User: A lone tyrosine sits among the strands that form this binding site on the urokinase plasminogen activator surface receptor of Chlorocebus aethiops. The target is its UPAR/Ly6 domain, and the binder is an antibody Fv.

Target: LRCMQCKSNGDCRVEECALGQDLCRTTIVRMWEEGEELELVEKSCTHSEKTNRTMSYRTGLKITSLTEVVCGLDLCNQGNSGRAVTFSRSRY

Starting design: VH: EVQLVQSGAEVKKPGSSVKVSCKASGYSFDFHFIHWVRQAPGQGLEWIGEILPVVSFANYNQKFKDRATLTVDKSTSTAYMELSSLRSEDTAVYYCARLEFDEDSDSLQNIWGQGTLVTVSS VL: DIQMTQSPSSVSASVGDRVTITCKASQGIDNSLAWYQQKPGKSPKLLIYAADKLASGVPSRFSDSGSGTDFTLTISSLQPEDFATYFCQQYLIKPWTFGGGTKVEIK

Here is the predicted structure of the unmutated complex.
């Protein structure tokens, strides 16, 4: 199985998955604090036991939202999969 | 059960670096921040920074930003804190912790490692 | 940064006494306040979060009152296991900051 491997800084390459890694993942982390929003996206091979996950929590003024989507087809985590609509608080 | 187990005590000379490990078990390591906090002998607590393992996002107290580095190894569920250019005032117990305060989540935890004494002396 | 000023620095008390510890934030922190108990050689233990919520397994003799900038931890009837150092912490804004601590000692 091949998956995209992307670091949060945008550096991407094709990864050949190791034994026991039968899924590709896309993980999206959104953090909002004091009117600023940060979005981080990572992609890689992942373990066959991983499933789709969502979680959000608030600590003080910071809200953190995590979404992880897995798929099992060759290079299935290409592109902007798992990124629905970017919600930005930045003004035009 | 949720546990954070830290590496053993260290004695260092001024100007050197220390790297403390924090092995997590009993929860999904990737999705929860690990915080680092230190306590000088007989003193209060000081927040160093935090890291979110799933994306390796680190956020630092500005006081430590030039000298502290937070990293993770997701394959071993281990977080690391490295502090460089050590001074005698860096002598402290260093804790890793999962510090969550959201009242709307049943799975949130406030769990501390056992602490790692770092002694900096000439 | 938000400074957390805790008083007194120590309290000498007997079992059964009512003990109060105050914590003052340099600016408003809403209800984003936690209290910890720490015994010598041990990690801190969370007692209270969100200013008025008891952490799991914490006895009801521990309570907090206040909001905004001024907070008071109360131990309604001090027990032998309550002799420890207590810290407040704000978690509204990074960097998270802690009070200087209050040592509760046997009289």

How should I read the comparisons?

Reply: Every complex is modelled and every outcome predicted, not measured. Each mutant is compared with the current lead, initially the starting design. Numbering is sequential along each chain. Binder residues carry VH or VL, and all others belong to the target.

User: VH V54, in CDR-H2, rests against target T27. Does VH V54I reduce binding?

Reply: Yes, it reduces predicted binding. Isoleucine still meets T27, but the salt bridge from VH K74 to E42 is lost. The extra carbon may nudge the loop out of a close fit.

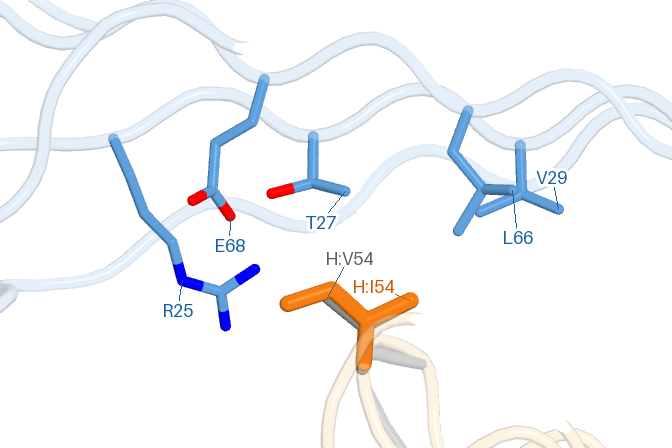
VH V54I is shown near target T27, V29 and L66, with the old side chain gray, the new one orange and target residues blue. These views use one predicted model apiece and draw its polar contacts as dashes; the text counts only contacts that most of the models share.

User: VH F57 lies on M31, L38 and L40. Would VH F57Y help or hurt the interaction?

Reply: Neither, really, in the prediction, so the lead stays. Tyrosine covers the same hydrophobic patch, which suggests that the ring matters more than the added hydroxyl.

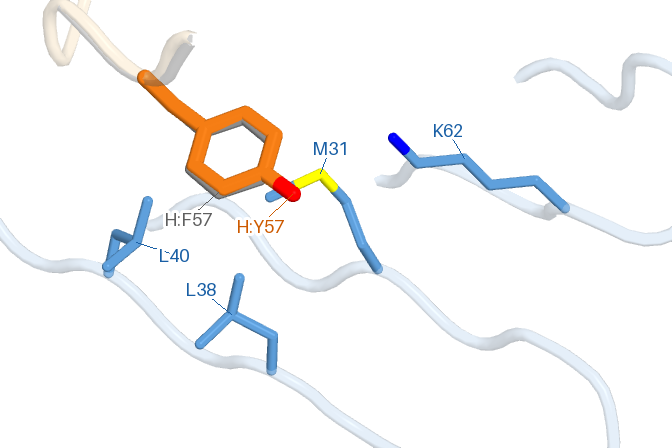
VH F57Y is shown with target M31, L38, L40 and K62.

User: VH V54 touches T27, and VL I93 in CDR-L3 touches L61. Is pairing VH V54I with VL I93R likely to hurt?

Reply: No, predicted binding stays about the same, and neither is carried forward. Both contacts remain, and the arginine adds a salt bridge to E34. Since VH V54I alone is worse, VL I93R appears to offset its cost.

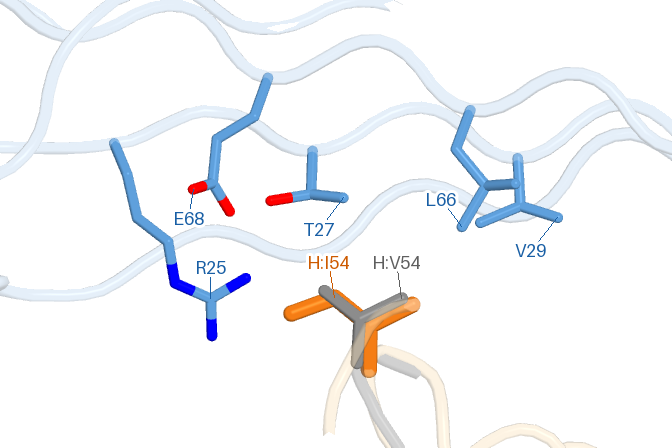
The VH V54I mutation of this pair is shown near target T27, V29 and L66.

User: In CDR-H3, VH E103 has no stable target contact and VH L108 only grazes Y57. Is VH E103W with VH L108W something I'd regret ordering?

Reply: Probably; predicted binding gets far worse. VH W103 lies against S56 through R58 and S88 through S90, while VH W108 meets T59. These added contacts don't explain the drop, though two bulky rings might strain the loop.

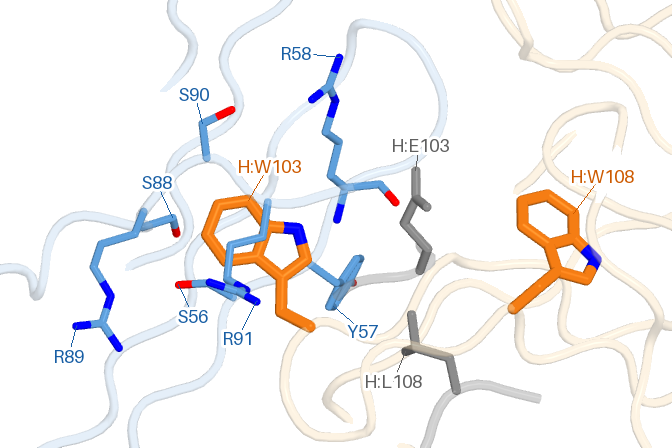
VH E103W and VH L108W are shown near target S56 to R58 and S88 to R91, with the old binder laid onto the new pose.

User: VH F101 brushes T59, while VH D102 touches Y57 and R58 and hydrogen-bonds to the R58 backbone. Hypothetically, would VH F101N with VH D102Q make binding worse or better?

Reply: Worse, as modelled. VH N101 touches Y57 and hydrogen-bonds to R58 and T59, while VH Q102 makes only a backbone bond to R58. The salt bridge from VH E50 to K62 disappears. The new bonds may not repay that rearrangement, but neither mutation can be blamed alone.

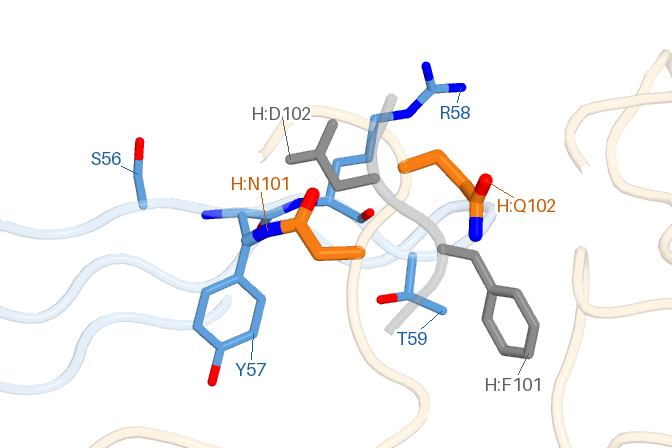
VH F101N and VH D102Q are shown with target S56, Y57, R58 and T59.

User: VH D30, in CDR-H1, makes no consistent contact. Does VH D30W reduce binding?

Reply: Yes, it is predicted to. Tryptophan reaches R25, but VH S28 loses its hydrogen bond to R53, and VH F31 and VH H32 come off M55. Accommodating the ring seems to unsettle its neighbours.

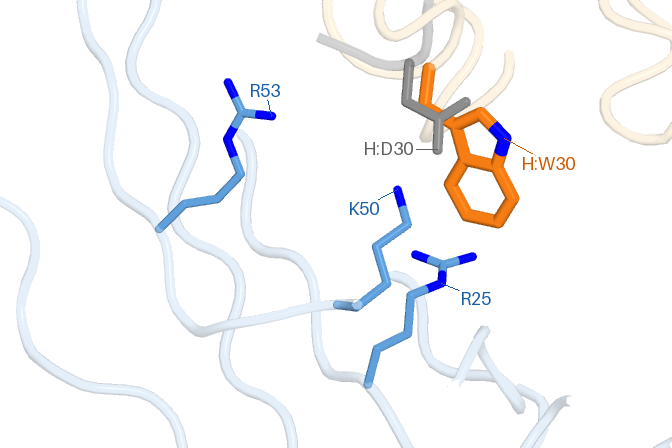
VH D30W is shown with target R25, K50 and R53.

User: VH F31 sits against R53, M55, L66 and E68. Would VH F31E help or hurt?

Reply: Neither, really; computed binding is similar, so the lead stands. Glutamate keeps R53 and M55, forms a salt bridge with R53 and bonds to Y57 through its backbone. Those gains may balance the loss of the L66 contact and of some bonds elsewhere.

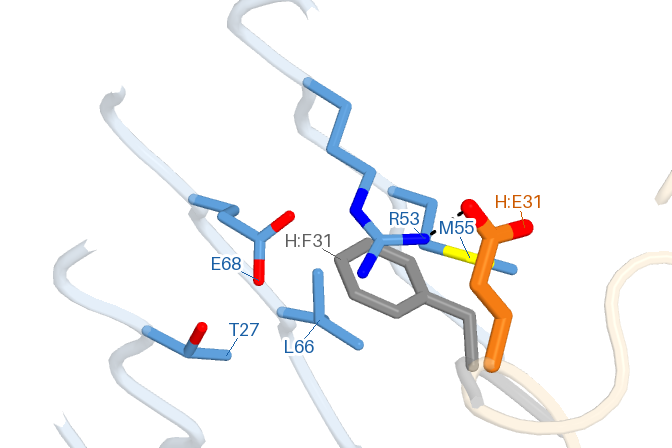
VH F31E is shown with target R53, M55, L66 and E68.

User: VH L52, in CDR-H2, nestles against V29 and L66. Is VH L52N likely to hurt the interaction?

Reply: Yes, it is predicted to hurt badly. The mutant cannot be placed reliably on the target, so there are no new contacts to interpret. A polar amide is plausibly a poor partner for two hydrophobic side chains, which offer it no hydrogen bonds.

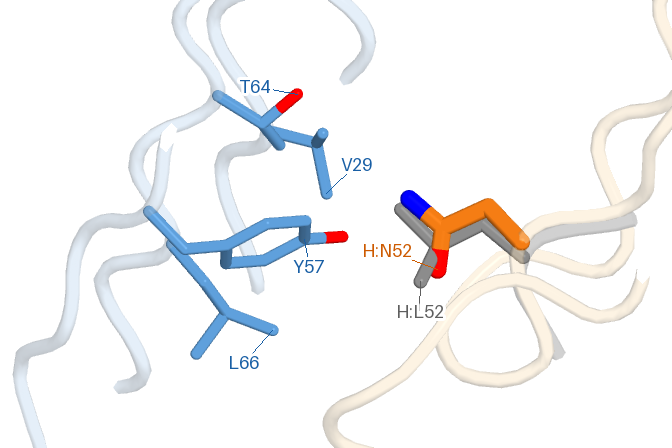
VH L52N is shown with target V29, Y57, T64 and L66.

User: VL L92 touches G60 and L61 and shares a backbone hydrogen bond with L61. Would I regret ordering VL L92T?

Reply: Not really; expected binding is about unchanged, and the lead stays. Threonine loses G60 but keeps both interactions with L61. A bond between backbones needs no particular side chain, which may explain the tolerance.

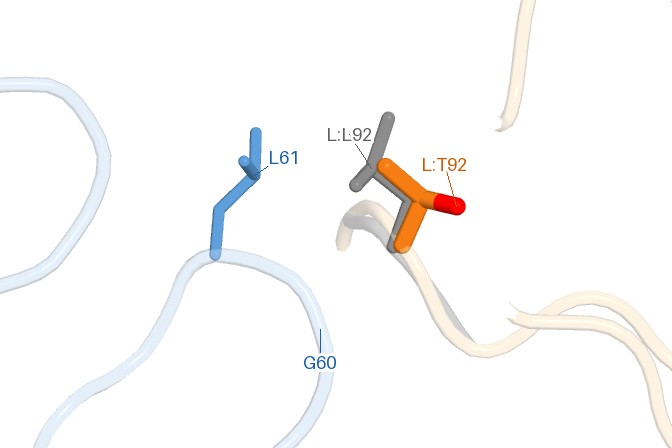
VL L92T is shown with target G60 and L61.

User: VH V55 contacts V29, L40 and E42. Hypothetically, would VH V55I make binding worse or better?

Reply: Worse, by prediction. Isoleucine touches the same residues, but the bridge from VH K74 to E42 breaks, as it does with VH V54I alone. This stretch of CDR-H2 seems to have little spare room.

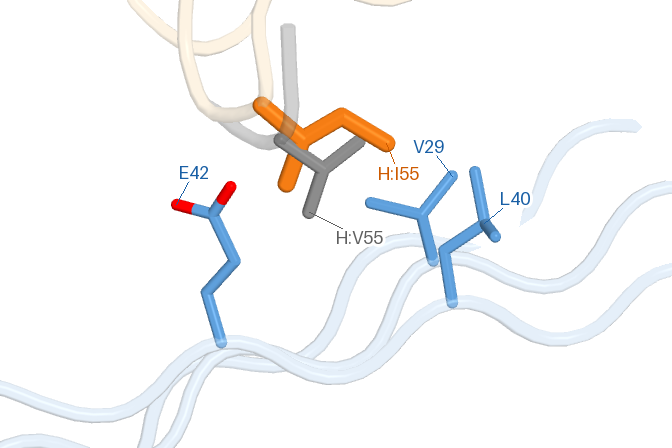
VH V55I is shown with target V29, L40 and E42.

User: In CDR-H1, VH S28 hydrogen-bonds to R53 and VH F33 leans on Y57. Does VH S28Q with VH F33A reduce binding?

Reply: Yes, modelled binding falls. Glutamine only skims R53, alanine has no lasting contact, and the bridge from VH E50 to K62 is lost. Either mutation could be responsible, since each gives up an interaction.

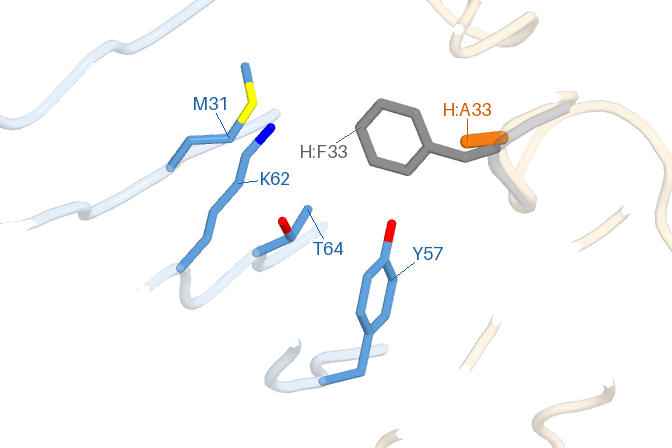
The VH F33A mutation of this pair is shown with target M31, Y57, K62 and T64.

User: Would VH F33M alone, replacing that ring against Y57, help or hurt?

Reply: It is predicted to hurt. Methionine makes only glancing contact with Y57 and K62. Together with the alanine mutant, this suggests that the position needs the bulk and rigidity of a ring.

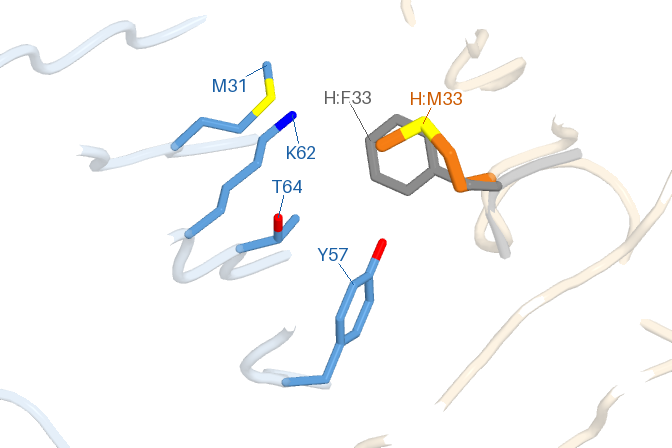
VH F33M is shown with target M31, Y57, K62 and T64.

User: VH S56, in CDR-H2, has no regular partner on the target. Is VH S56K likely to hurt?

Reply: No, the predicted interaction stays about the same. Lysine finds no partner either, which probably explains the indifference. The starting design remains the current lead.

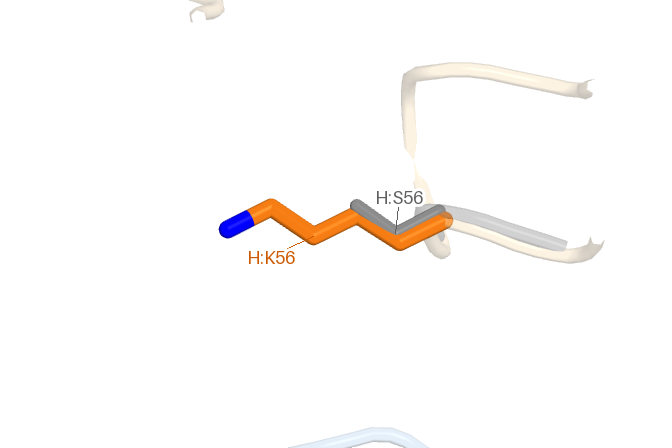
VH S56K is shown with no target residue close enough to draw.

User: VH F31 touches R53, M55, L66 and E68, and VL I93 touches L61. Is VH F31V with VL I93R something I'd regret ordering?

Reply: No, it improves predicted binding, and this mutant becomes the current lead. Valine keeps R53, M55 and L66, while arginine keeps L61 and forms a salt bridge with E34. That bridge probably contributes, given how VL I93R appears to offset VH V54I, but the valine's share is unknown.

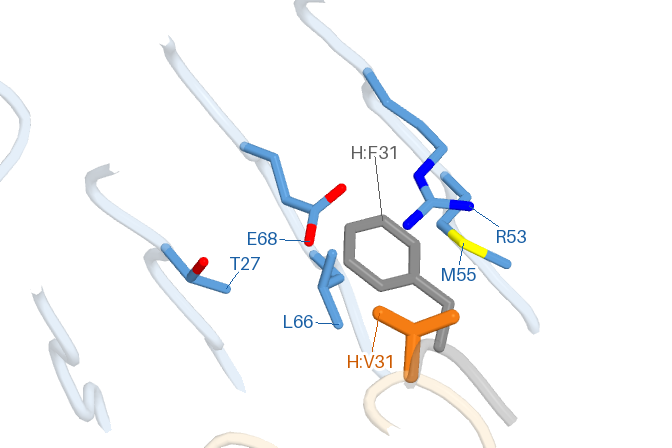
The VH F31V mutation of this pair is shown with target R53, M55, L66 and E68.

User: VH N59, in CDR-H2, makes no stable contact in this lead. Hypothetically, would VH N59Q make binding worse or better?

Reply: Slightly better, as computed, so it joins the current lead. Glutamine hydrogen-bonds to E33 and K62, and VL K94 gains a salt bridge to E33. One more methylene seems to bring the amide within reach.

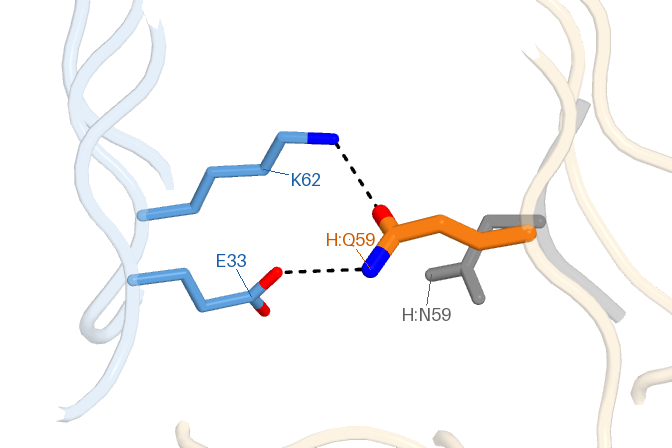
VH N59Q is shown with target E33 and K62.

User: VH S28 now only brushes R53. Does VH S28D reduce binding?

Reply: No, it slightly increases predicted binding and is carried forward. Aspartate forms salt bridges with K50 and R53. It also sits near the negative E68, which may limit the gain.

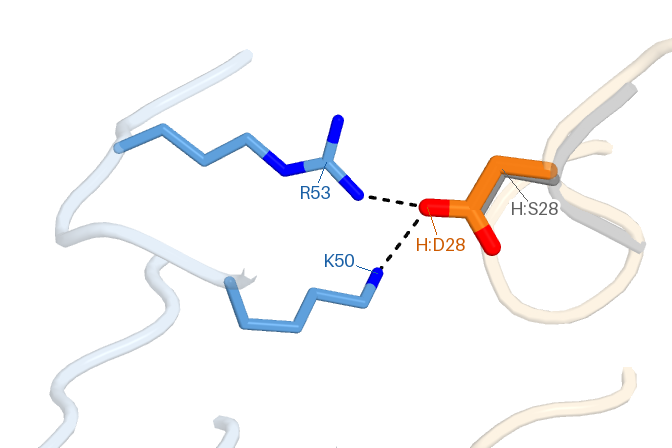
VH S28D is shown with target K50 and R53.

User: VH F57 covers M31, L38 and L40, while VH A58 has no consistent contact. Would VH F57Y with VH A58T help or hurt?

Reply: Neither, really, in the prediction, so neither is kept. Tyrosine holds the patch, touches Y92 and hydrogen-bonds to K62, and threonine meets R89. However, VH Q59 loses its bonds to E33 and K62, so gains and losses may cancel.

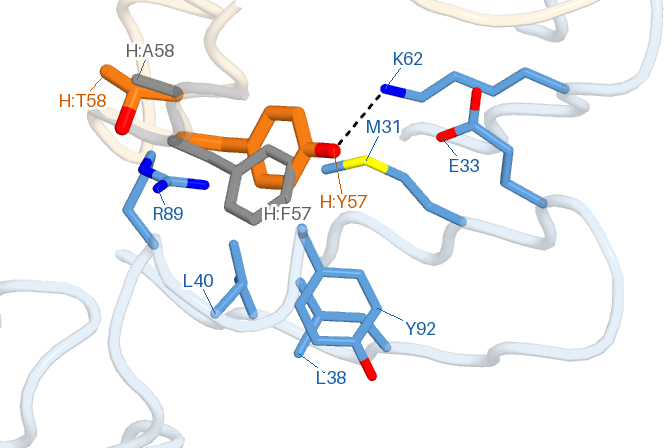
VH F57Y and VH A58T are shown with target M31, L38, L40, K62, R89 and Y92.

User: Which design ranks best overall?

Reply: The one carrying VH S28D, VH F31V, VH N59Q and VL I93R. Its predicted binding is far better than the starting design's, and its interface is modelled with confidence.

Final design: VH: EVQLVQSGAEVKKPGSSVKVSCKASGYDFDVHFIHWVRQAPGQGLEWIGEILPVVSFAQYNQKFKDRATLTVDKSTSTAYMELSSLRSEDTAVYYCARLEFDEDSDSLQNIWGQGTLVTVSS VL: DIQMTQSPSSVSASVGDRVTITCKASQGIDNSLAWYQQKPGKSPKLLIYAADKLASGVPSRFSDSGSGTDFTLTISSLQPEDFATYFCQQYLRKPWTFGGGTKVEIK

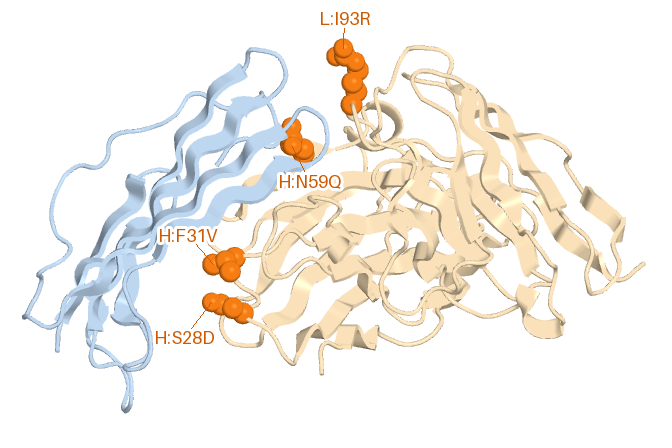
The whole final complex is shown with the target pale blue, the binder pale orange and side chains that differ from the start as orange spheres.

User: What does this target want from a binder?

Reply: The predictions favor a closely fitted hydrophobic CDR-H2 over the strands bearing T27, V29, M31, L38 and L40. That means leucine at VH 52, valines at VH 54 and VH 55, and phenylalanine or tyrosine at VH 57. They also favor keeping the ring of VH F33. Along R58 to L61, VH D102 and VL L92 bond to the target backbone, while VL Y91 and VL W96 rest on T59.

Around that core, they favor polar side chains matched to target charges: aspartate at VH 28 for K50 and R53, glutamine at VH 59 for E33 and K62, and arginine at VL 93 for E34. The bridges from VH E50 to K62 and from VH K74 to E42 persist in the best design. VH 31, VH 56 and VL 92 tolerate the substitutions tried.

They disfavor asparagine at VH 52, isoleucine in place of either CDR-H2 valine, tryptophan at VH 30, and the paired tryptophans or paired amides in CDR-H3. Added bulk can touch more of the target and still lower predicted binding.